# Reshaping a Nanobody Against an Aldolase Family Protein

The target is a class II aldolase/adducin family protein from Bacillota.

Target sequence: MDGAHLDGIAASKELPLHLIYYNKSEKIQAVIHTHSIYSTLWSCASHQNSVDCMPKYTPYLKMKLGTIGLIPYASPGSAELFEHFKSAIDKSDGFLLANHGPLVGAQSLMDAFFALEELEESARVAYEITNKLHFNECK

Starting nanobody, numbered sequentially rather than by an antibody scheme: QLQLVESGGGLVQAGGSMRLSCAASGSISIILMGWHRQAPGKQRELVAAIDEDGTFYDDSVKGRFTISRDNTKNTVYLQMNSLKVEDTAVYYCARLEIFSEVTLVYWGQGTQVTVSS

Predicted structure:
């Protein structure tokens, strides 16, 4: 357990995920993590394409953020989680932490917040379609 | 407007030591500060970080590098010992503003470290 937690950084067990995210691009100035319900639900499902795990029922998520990668489950704050994220950071534009929630970075806090809102709405659409009706993707 | 100014870089022989400094325009006493580096053609990577409660080091530098701070001077240091050619990079100071699960980053301009064989 102790080896999975950072060497004494106490502010948040998941701050290293934010630090790793900032390595992705110098243009990223804000990183947000949440536990929003539909994004979290989608993070709990199995997905074949781990670097682009959100279906394209509408075009808006791809336009606003890009591809969404699924980071394999590991205990919150663990070194294993950080290694999963480090190996995935270059492969997608935003992320779902499996069984945990979304992690998104952008050029500004407002852009990151709006990208998270779009991710949440896209996850909600995907959940409702998957469980209720057959629909065509926008493309 | 927050500013971070790195200094202390230069040319050093492998096996040597160097100390980098990062002077911040505002208080760092309760702020997460970090050092990142970027080698030519590589992505920027986290090297070390420090806040009021502890430190973090990447495995590649553990035991060789030490991060420290002086809150009265608003300055963070990176002591680099047993330097290797692989440590050659531009070193950037980073400051993270933390609001629960939201962070904002501020970067310095960078200082070049070159390790010759």
């Amino acid at each position: 357990m102790d080896g999975a937690h950072l060497d004494g950084i106490a502010a948040s067990k998941e701050l290293p995920l934010h630090l790793i995210y900032y390595n992705k691009s110098e243009k990223i100035q804000a990183v947000i993590h949440t536990h929003s319900i539909y994004s979290t639900l989608w993070s709990c499902a199995s997905h074949q394409n781990s670097v682009d795990c959100m279906p394209k029922y509408t075009p808006y998520l791809k336009m606003k953020l890009g591809t969404i990668g699924l980071i394999p489950y590991a205990s919150p704050g663990s070194a294993e989680l950080f290694e999963h994220f480090k190996s995935a950071i270059d492969k997608s534009d935003g992320f779902l932490l499996a069984n945990h929630g979304p992690l998104v970075g952008a050029q500004s806090l407002m852009d990151a917040f709006f990208a998270l809102e779009e991710l949440e709405e896209s996850a909600r659409v995907a959940y409702e379609i998957t469980n209720k009706l057959h629909f065509n993707e926008c493309k | 407007q927050l500013q971070l100014v790195e200094s202390g870089g230069g040319l050093v022989q492998a096996g040597g030591s160097m100390r980098l400094s990062c002077a911040a325009s505002g208080s760092i006493s309760i702020i997460l500060m970090g050092w990142h580096r970027q080698a030519p053609g590589k992505q920027r990577e986290l090297v070390a970080a420090i806040d009021e409660d502890g430190t973090f080091y990447d495995d590649s530098v553990k035991g060789r590098f030490t991060i420290s701070r002086d809150n009265t001077k608003n300055t963070v240091y990176l002591q680099m010992n047993s330097l290797k050619v692989e440590d050659t990079a531009v070193y950037y100071c980073a400051r993270l503003e933390i609001f629960s699960e939201v962070t904002l980053v501020y970067w310095g301009q960078g200082t070049q470290v070159t390790v010759s064989s």

Every complex here is modelled, and every binding outcome is a prediction rather than a measurement.

## 1. Y57R/V102P/T103V

Problem: Is predicted binding lower or higher after Y57R/V102P/T103V?

Solution: Much lower, and no reliable pose emerges. In the template, our best design so far, T103 of the CDR3 loop hydrogen-bonds to target H18 and Y22 and pairs its backbone with target V31, while V102 rests against target I32. Valine lacks threonine's hydroxyl, and proline may distort the pairing. Binder Y57 has no lasting contact, so suspicion falls on CDR3.

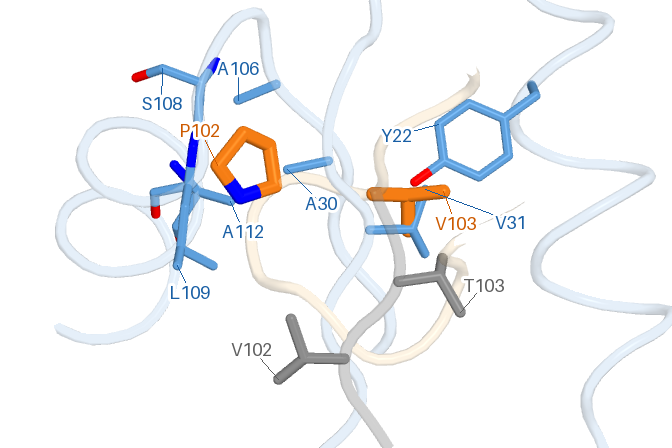
T103V and V102P are overlaid on the template's pose near target Y22, A30 and V31, with old side chains gray, new ones orange and target residues blue. Here and below, any dashes link polar atoms that lie close in one sampled model; the text counts only contacts that most of the models share.

## 2. D53N/E101G/T103Y

Problem: Is modelled complex formation favoured or disfavoured by D53N/E101G/T103Y?

Solution: Disfavoured, with no dependable pose. In the template, D53 has no steady partner and E101 pairs with the backbone of target H33. Tyrosine keeps a hydroxyl at 103, but perhaps holds it too far out for target H18 and Y22.

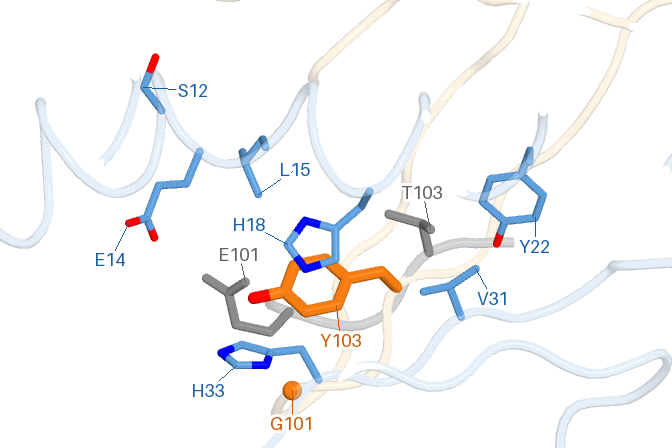
T103Y and E101G appear beside target H18, Y22, V31 and H33.

## 3. T55Y/I98T/T103V

Problem: Would T55Y/I98T/T103V be a gain or a loss for predicted binding?

Solution: A large loss, and the binder cannot be placed with confidence. Its T55 has no stable contact to lose, but I98T puts a polar group where isoleucine meets hydrophobic target L15, and T103V again removes the hydroxyl. Either could contribute.

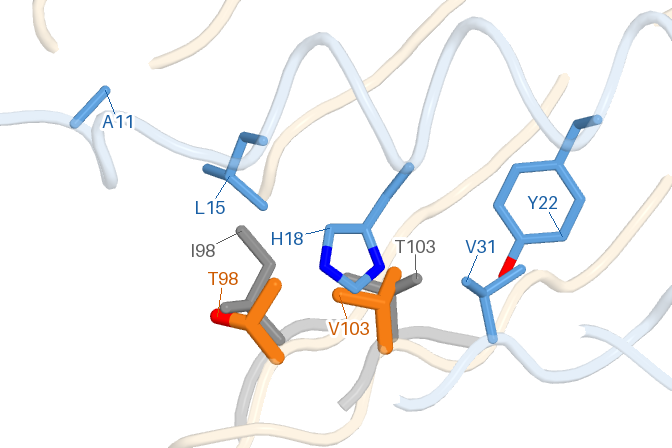
T103V and I98T are shown with target L15, H18 and Y22.

## 4. D51L/I98V

Problem: Is D51L/I98V expected to increase affinity for the target?

Solution: Yes, an increase is expected. In the binder's CDR2, D51 has no steady partner, whereas leucine lies against target I9. The shorter V98 still reaches target L15. Exchanging a charge for a hydrophobic contact plausibly helps, although neither replacement is tested alone. This candidate becomes the template.

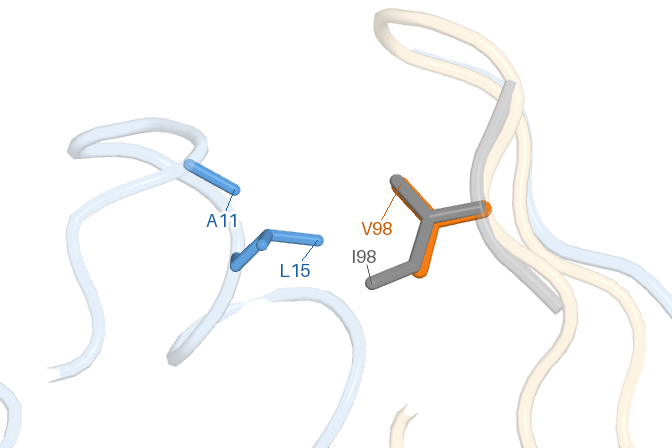
I98V is shown beside target A11 and L15.

## 5. Y57K

Problem: Does Y57K favour binding or disfavour it in the model?

Solution: It favours it, and is carried forward. The CDR2 tyrosine has no lasting contact; lysine grazes target H5, and binder A49 now meets target L19. Attraction to nearby target D7 is conceivable, but no salt bridge appears, and these modest contacts do not fully explain the gain.

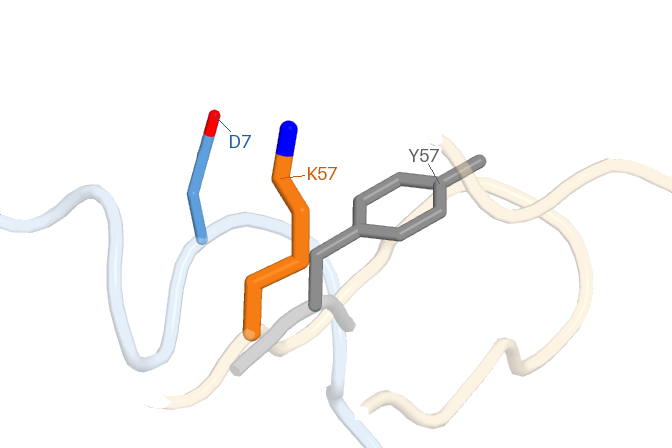
Y57K is drawn with target D7.

## 6. L32Y/L96I/T103I

Problem: Is computed binding lower or higher after L32Y/L96I/T103I?

Solution: Far lower, without a trustworthy pose. In the template, L32 covers target L15 and L19, and L96 covers target L19 and Y22. A bulky ring and altered branching may fit this helix poorly, while isoleucine at 103 cannot make threonine's side-chain hydrogen bonds.

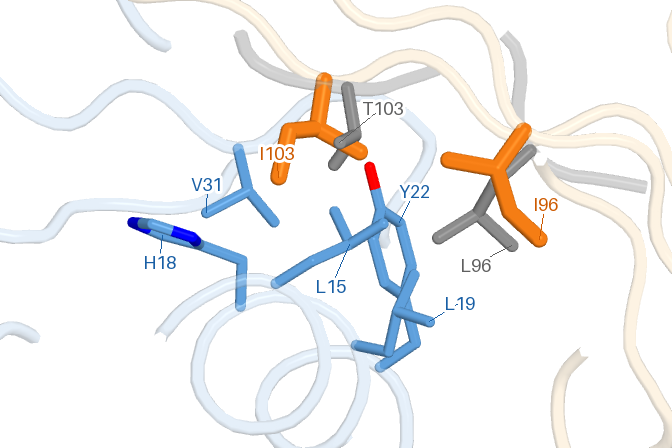
T103I and L96I appear with target H18, L19 and Y22.

## 7. E101H/T103Y

Problem: Does the model find complex formation favoured or disfavoured by E101H/T103Y?

Solution: Strongly disfavoured, and the pose is uncertain. Template positions 101 and 103 pair with a target strand at H33 and V31. Such backbone bonds need close approach, which the new rings may obstruct.

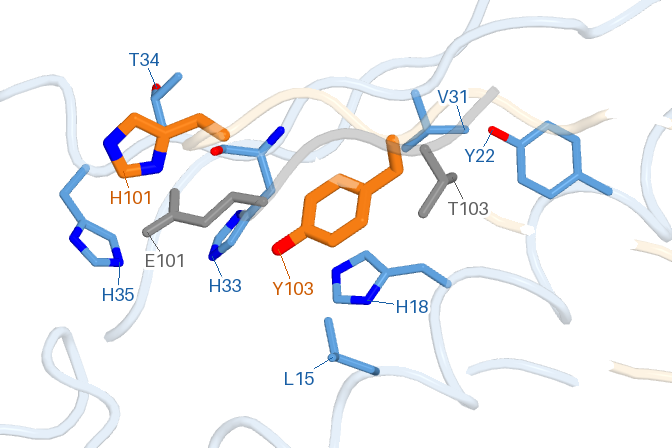
T103Y and E101H are shown near target H18, Y22, V31 and H33.

## 8. A49G/L96K/S100G

Problem: Would A49G/L96K/S100G bring a predicted gain or loss in binding?

Solution: A large loss. Binder K96 still touches target L19 but gives up leucine's contact with Y22, and its charge probably suits this hydrophobic patch poorly. Binder G49 loses alanine's contact with target L19, and G100 only brushes target S12. The hydrogen bond from binder H36 to the backbone of target L19 also disappears.

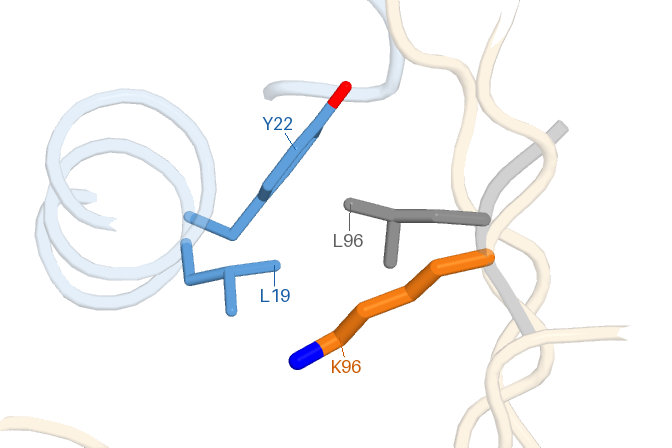
L96K is drawn beside target L19 and Y22.

## 9. G54E/T103V

Problem: Should we expect G54E/T103V to increase affinity?

Solution: No; a large decrease is expected, with no reliable pose. Valine nearly matches threonine in shape, which points toward the missing hydroxyl. Yet binder G54 lies close to target D7, G8 and I9, where glutamate could add crowding or repulsion, so the blame cannot be assigned.

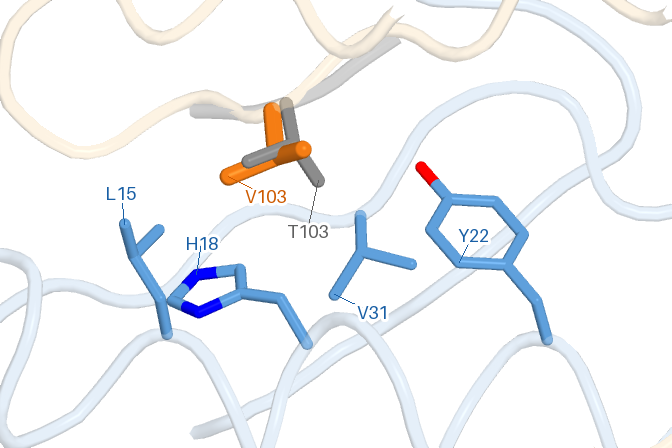
T103V appears among target L15, H18, Y22 and V31.

## 10. L32V/F56Y/E101G

Problem: Does L32V/F56Y/E101G favour or disfavour predicted binding?

Solution: It favours it, and all three replacements enter the template. Binder G101 loses the packing against target H33 but keeps the backbone hydrogen bond, which needs no side chain. Binder V32 now only skims target L15 and L19, and Y56 retains target P16 and F82 while leaving H5.

Elsewhere, binder H36 gains packing against target L19 as A49 loses it, and binder Q43 bonds to the backbone of target K24. Since the replaced positions mostly shed contacts, the benefit may come from a better seated framework.

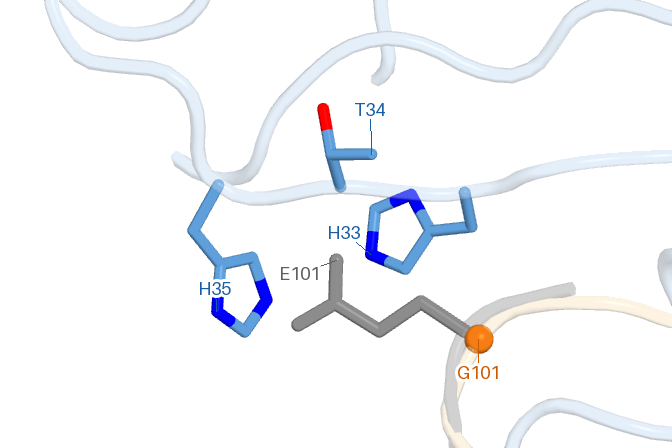
E101G is shown with target H33, T34 and H35.

## 11. G101I/V105Y

Problem: After G101I/V105Y, is modelled binding lower or higher?

Solution: Much lower. Both positions keep their backbone pairing: I101 adds contact with target I32, and Y105 stays on target Y22 while trading packing against Q29 for L19. However, binder H36 loses its hold on target L19, and Q43 its bond to the backbone of target N23. Added bulk in CDR3 may unseat the framework.

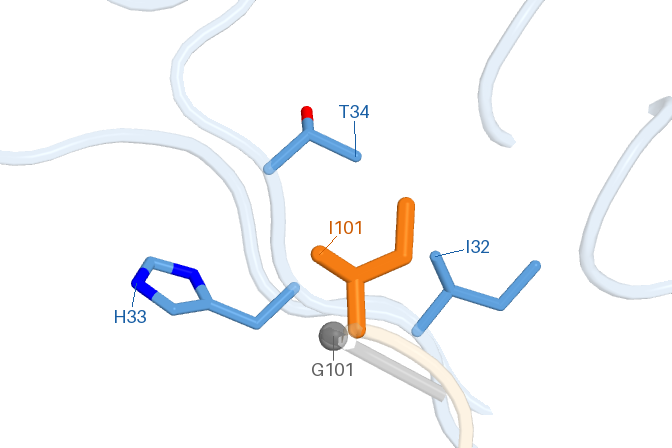
G101I appears beside target I32, H33 and T34.

## 12. V102L/L104I/V105L

Problem: Is complex formation predicted to be favoured or disfavoured by V102L/L104I/V105L?

Solution: Strongly disfavoured, conservative though the replacements look. Binder L102 adds contact with target L109 and L105 keeps its partners, but I104 only grazes target A30 and L109, where leucine sits snugly. The pose shifts, and binder H36 loses its hydrogen bonds to target L19 and N23. Shape seems to matter here beyond hydrophobicity.

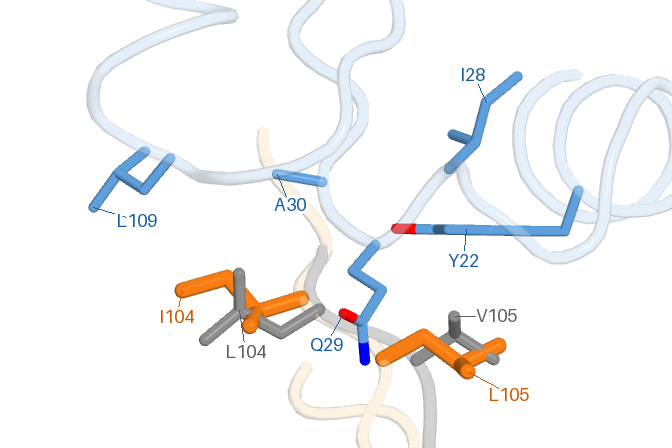
V105L and L104I are drawn with target Y22, Q29, A30 and L109.

## 13. I30G/M33F/L104S

Problem: Would I30G/M33F/L104S be a gain or a loss for computed binding?

Solution: Neither one, so the template stays. Binder S104 exchanges packing against target A30 and L109 for a backbone hydrogen bond to target Y22. Binder position 30 remains unengaged, and F33 brushes target L19. Framework contacts are both gained and lost, and the effects may roughly cancel.

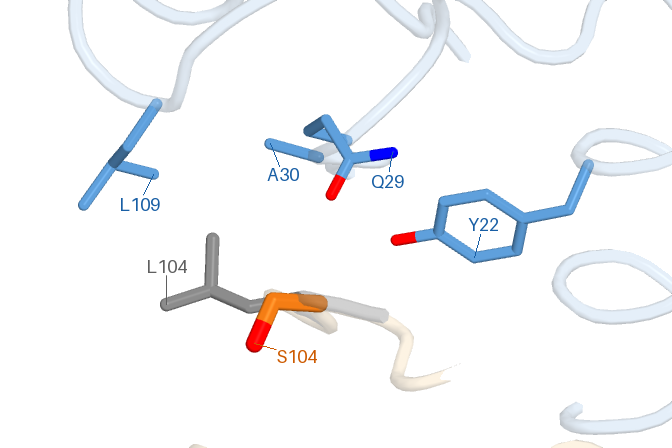
L104S is shown near target Y22, Q29, A30 and L109.

## 14. I30Y/D58Y/L96W

Problem: Is I30Y/D58Y/L96W expected to raise affinity?

Solution: No; a decrease is expected. Binder Y30 finds target L6, and W96 keeps target L19 and Y22, but D58Y reduces a salt bridge with target K86 to a hydrogen bond. The binder also moves, and its Y56 leaves target F82. The lost charge pair is a plausible cause, though not an isolated one.

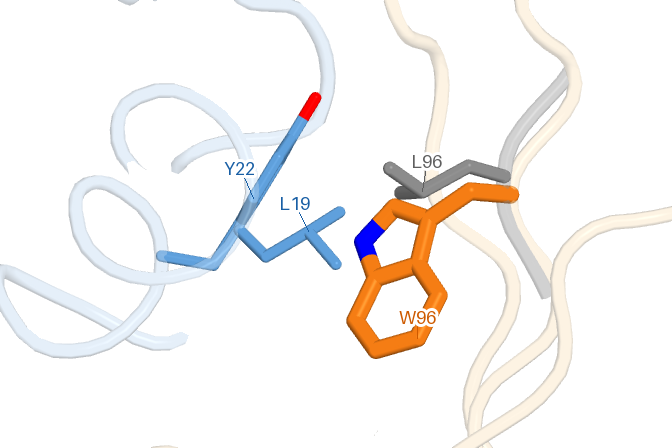
L96W is drawn with target L19 and Y22.

## 15. E52L/L96W

Problem: Does E52L/L96W favour modelled binding or disfavour it?

Solution: Neither, it seems, and the template is retained. Binder position 52 has no steady contact either way, and W96 covers target L19 and Y22 as leucine does. Tryptophan thus looks tolerable, suggesting that the previous candidate suffers from its other replacements or from their combination.

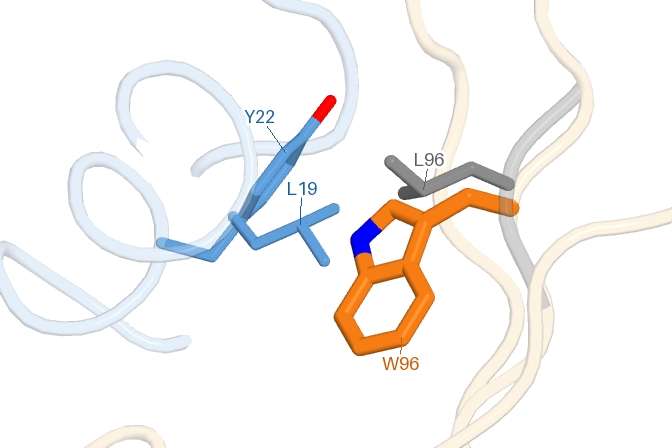
L96W appears beside target L19 and Y22.

## What the target wants

The best design is candidate 10, which carries L32V/D51L/F56Y/Y57K/I98V/E101G and is predicted to bind far better than the starting nanobody.

Final sequence: QLQLVESGGGLVQAGGSMRLSCAASGSISIIVMGWHRQAPGKQRELVAAILEDGTYKDDSVKGRFTISRDNTKNTVYLQMNSLKVEDTAVYYCARLEVFSGVTLVYWGQGTQVTVSS

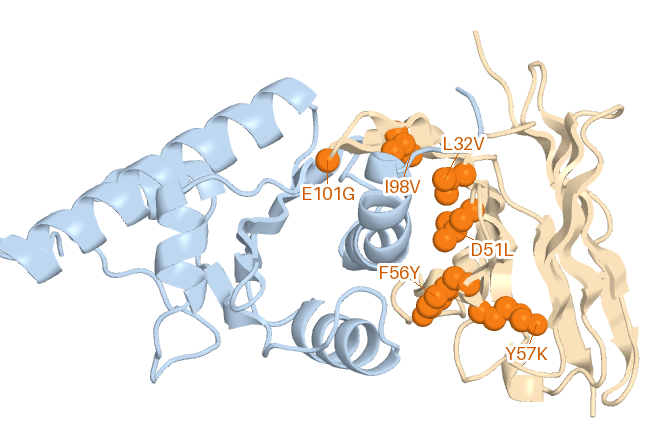
The final complex shows the target in pale blue and the binder in pale orange, with side chains that differ from the start as orange spheres.

The predictions favour a CDR3 lying along the target's strand, with binder positions 101, 103 and 105 pairing their backbones with target H33, V31 and Q29. Glycine suffices at 101, and compact valines suit 102 and 105. Threonine looks best kept at 103, where it bonds to target H18 and Y22: every candidate replacing it loses a reliable pose, although none replaces it alone.

They also favour hydrophobic cover for target L15, P16, L19, Y22 and F82, supplied by binder L46, L51, Y56, L96 and V98. Around this patch, polar residues find partners: binder H36 and Q43 with target N23, R44 with target E26, and D58 with target K86. Lysine at binder position 57 is the only replacement with a predicted benefit shown on its own.

The predictions argue against a charge at binder position 96, extra bulk at several strand positions together, and giving up the acid at 58, though each warning comes from combined replacements. A new local contact seems worth little when it pulls the framework away from the target.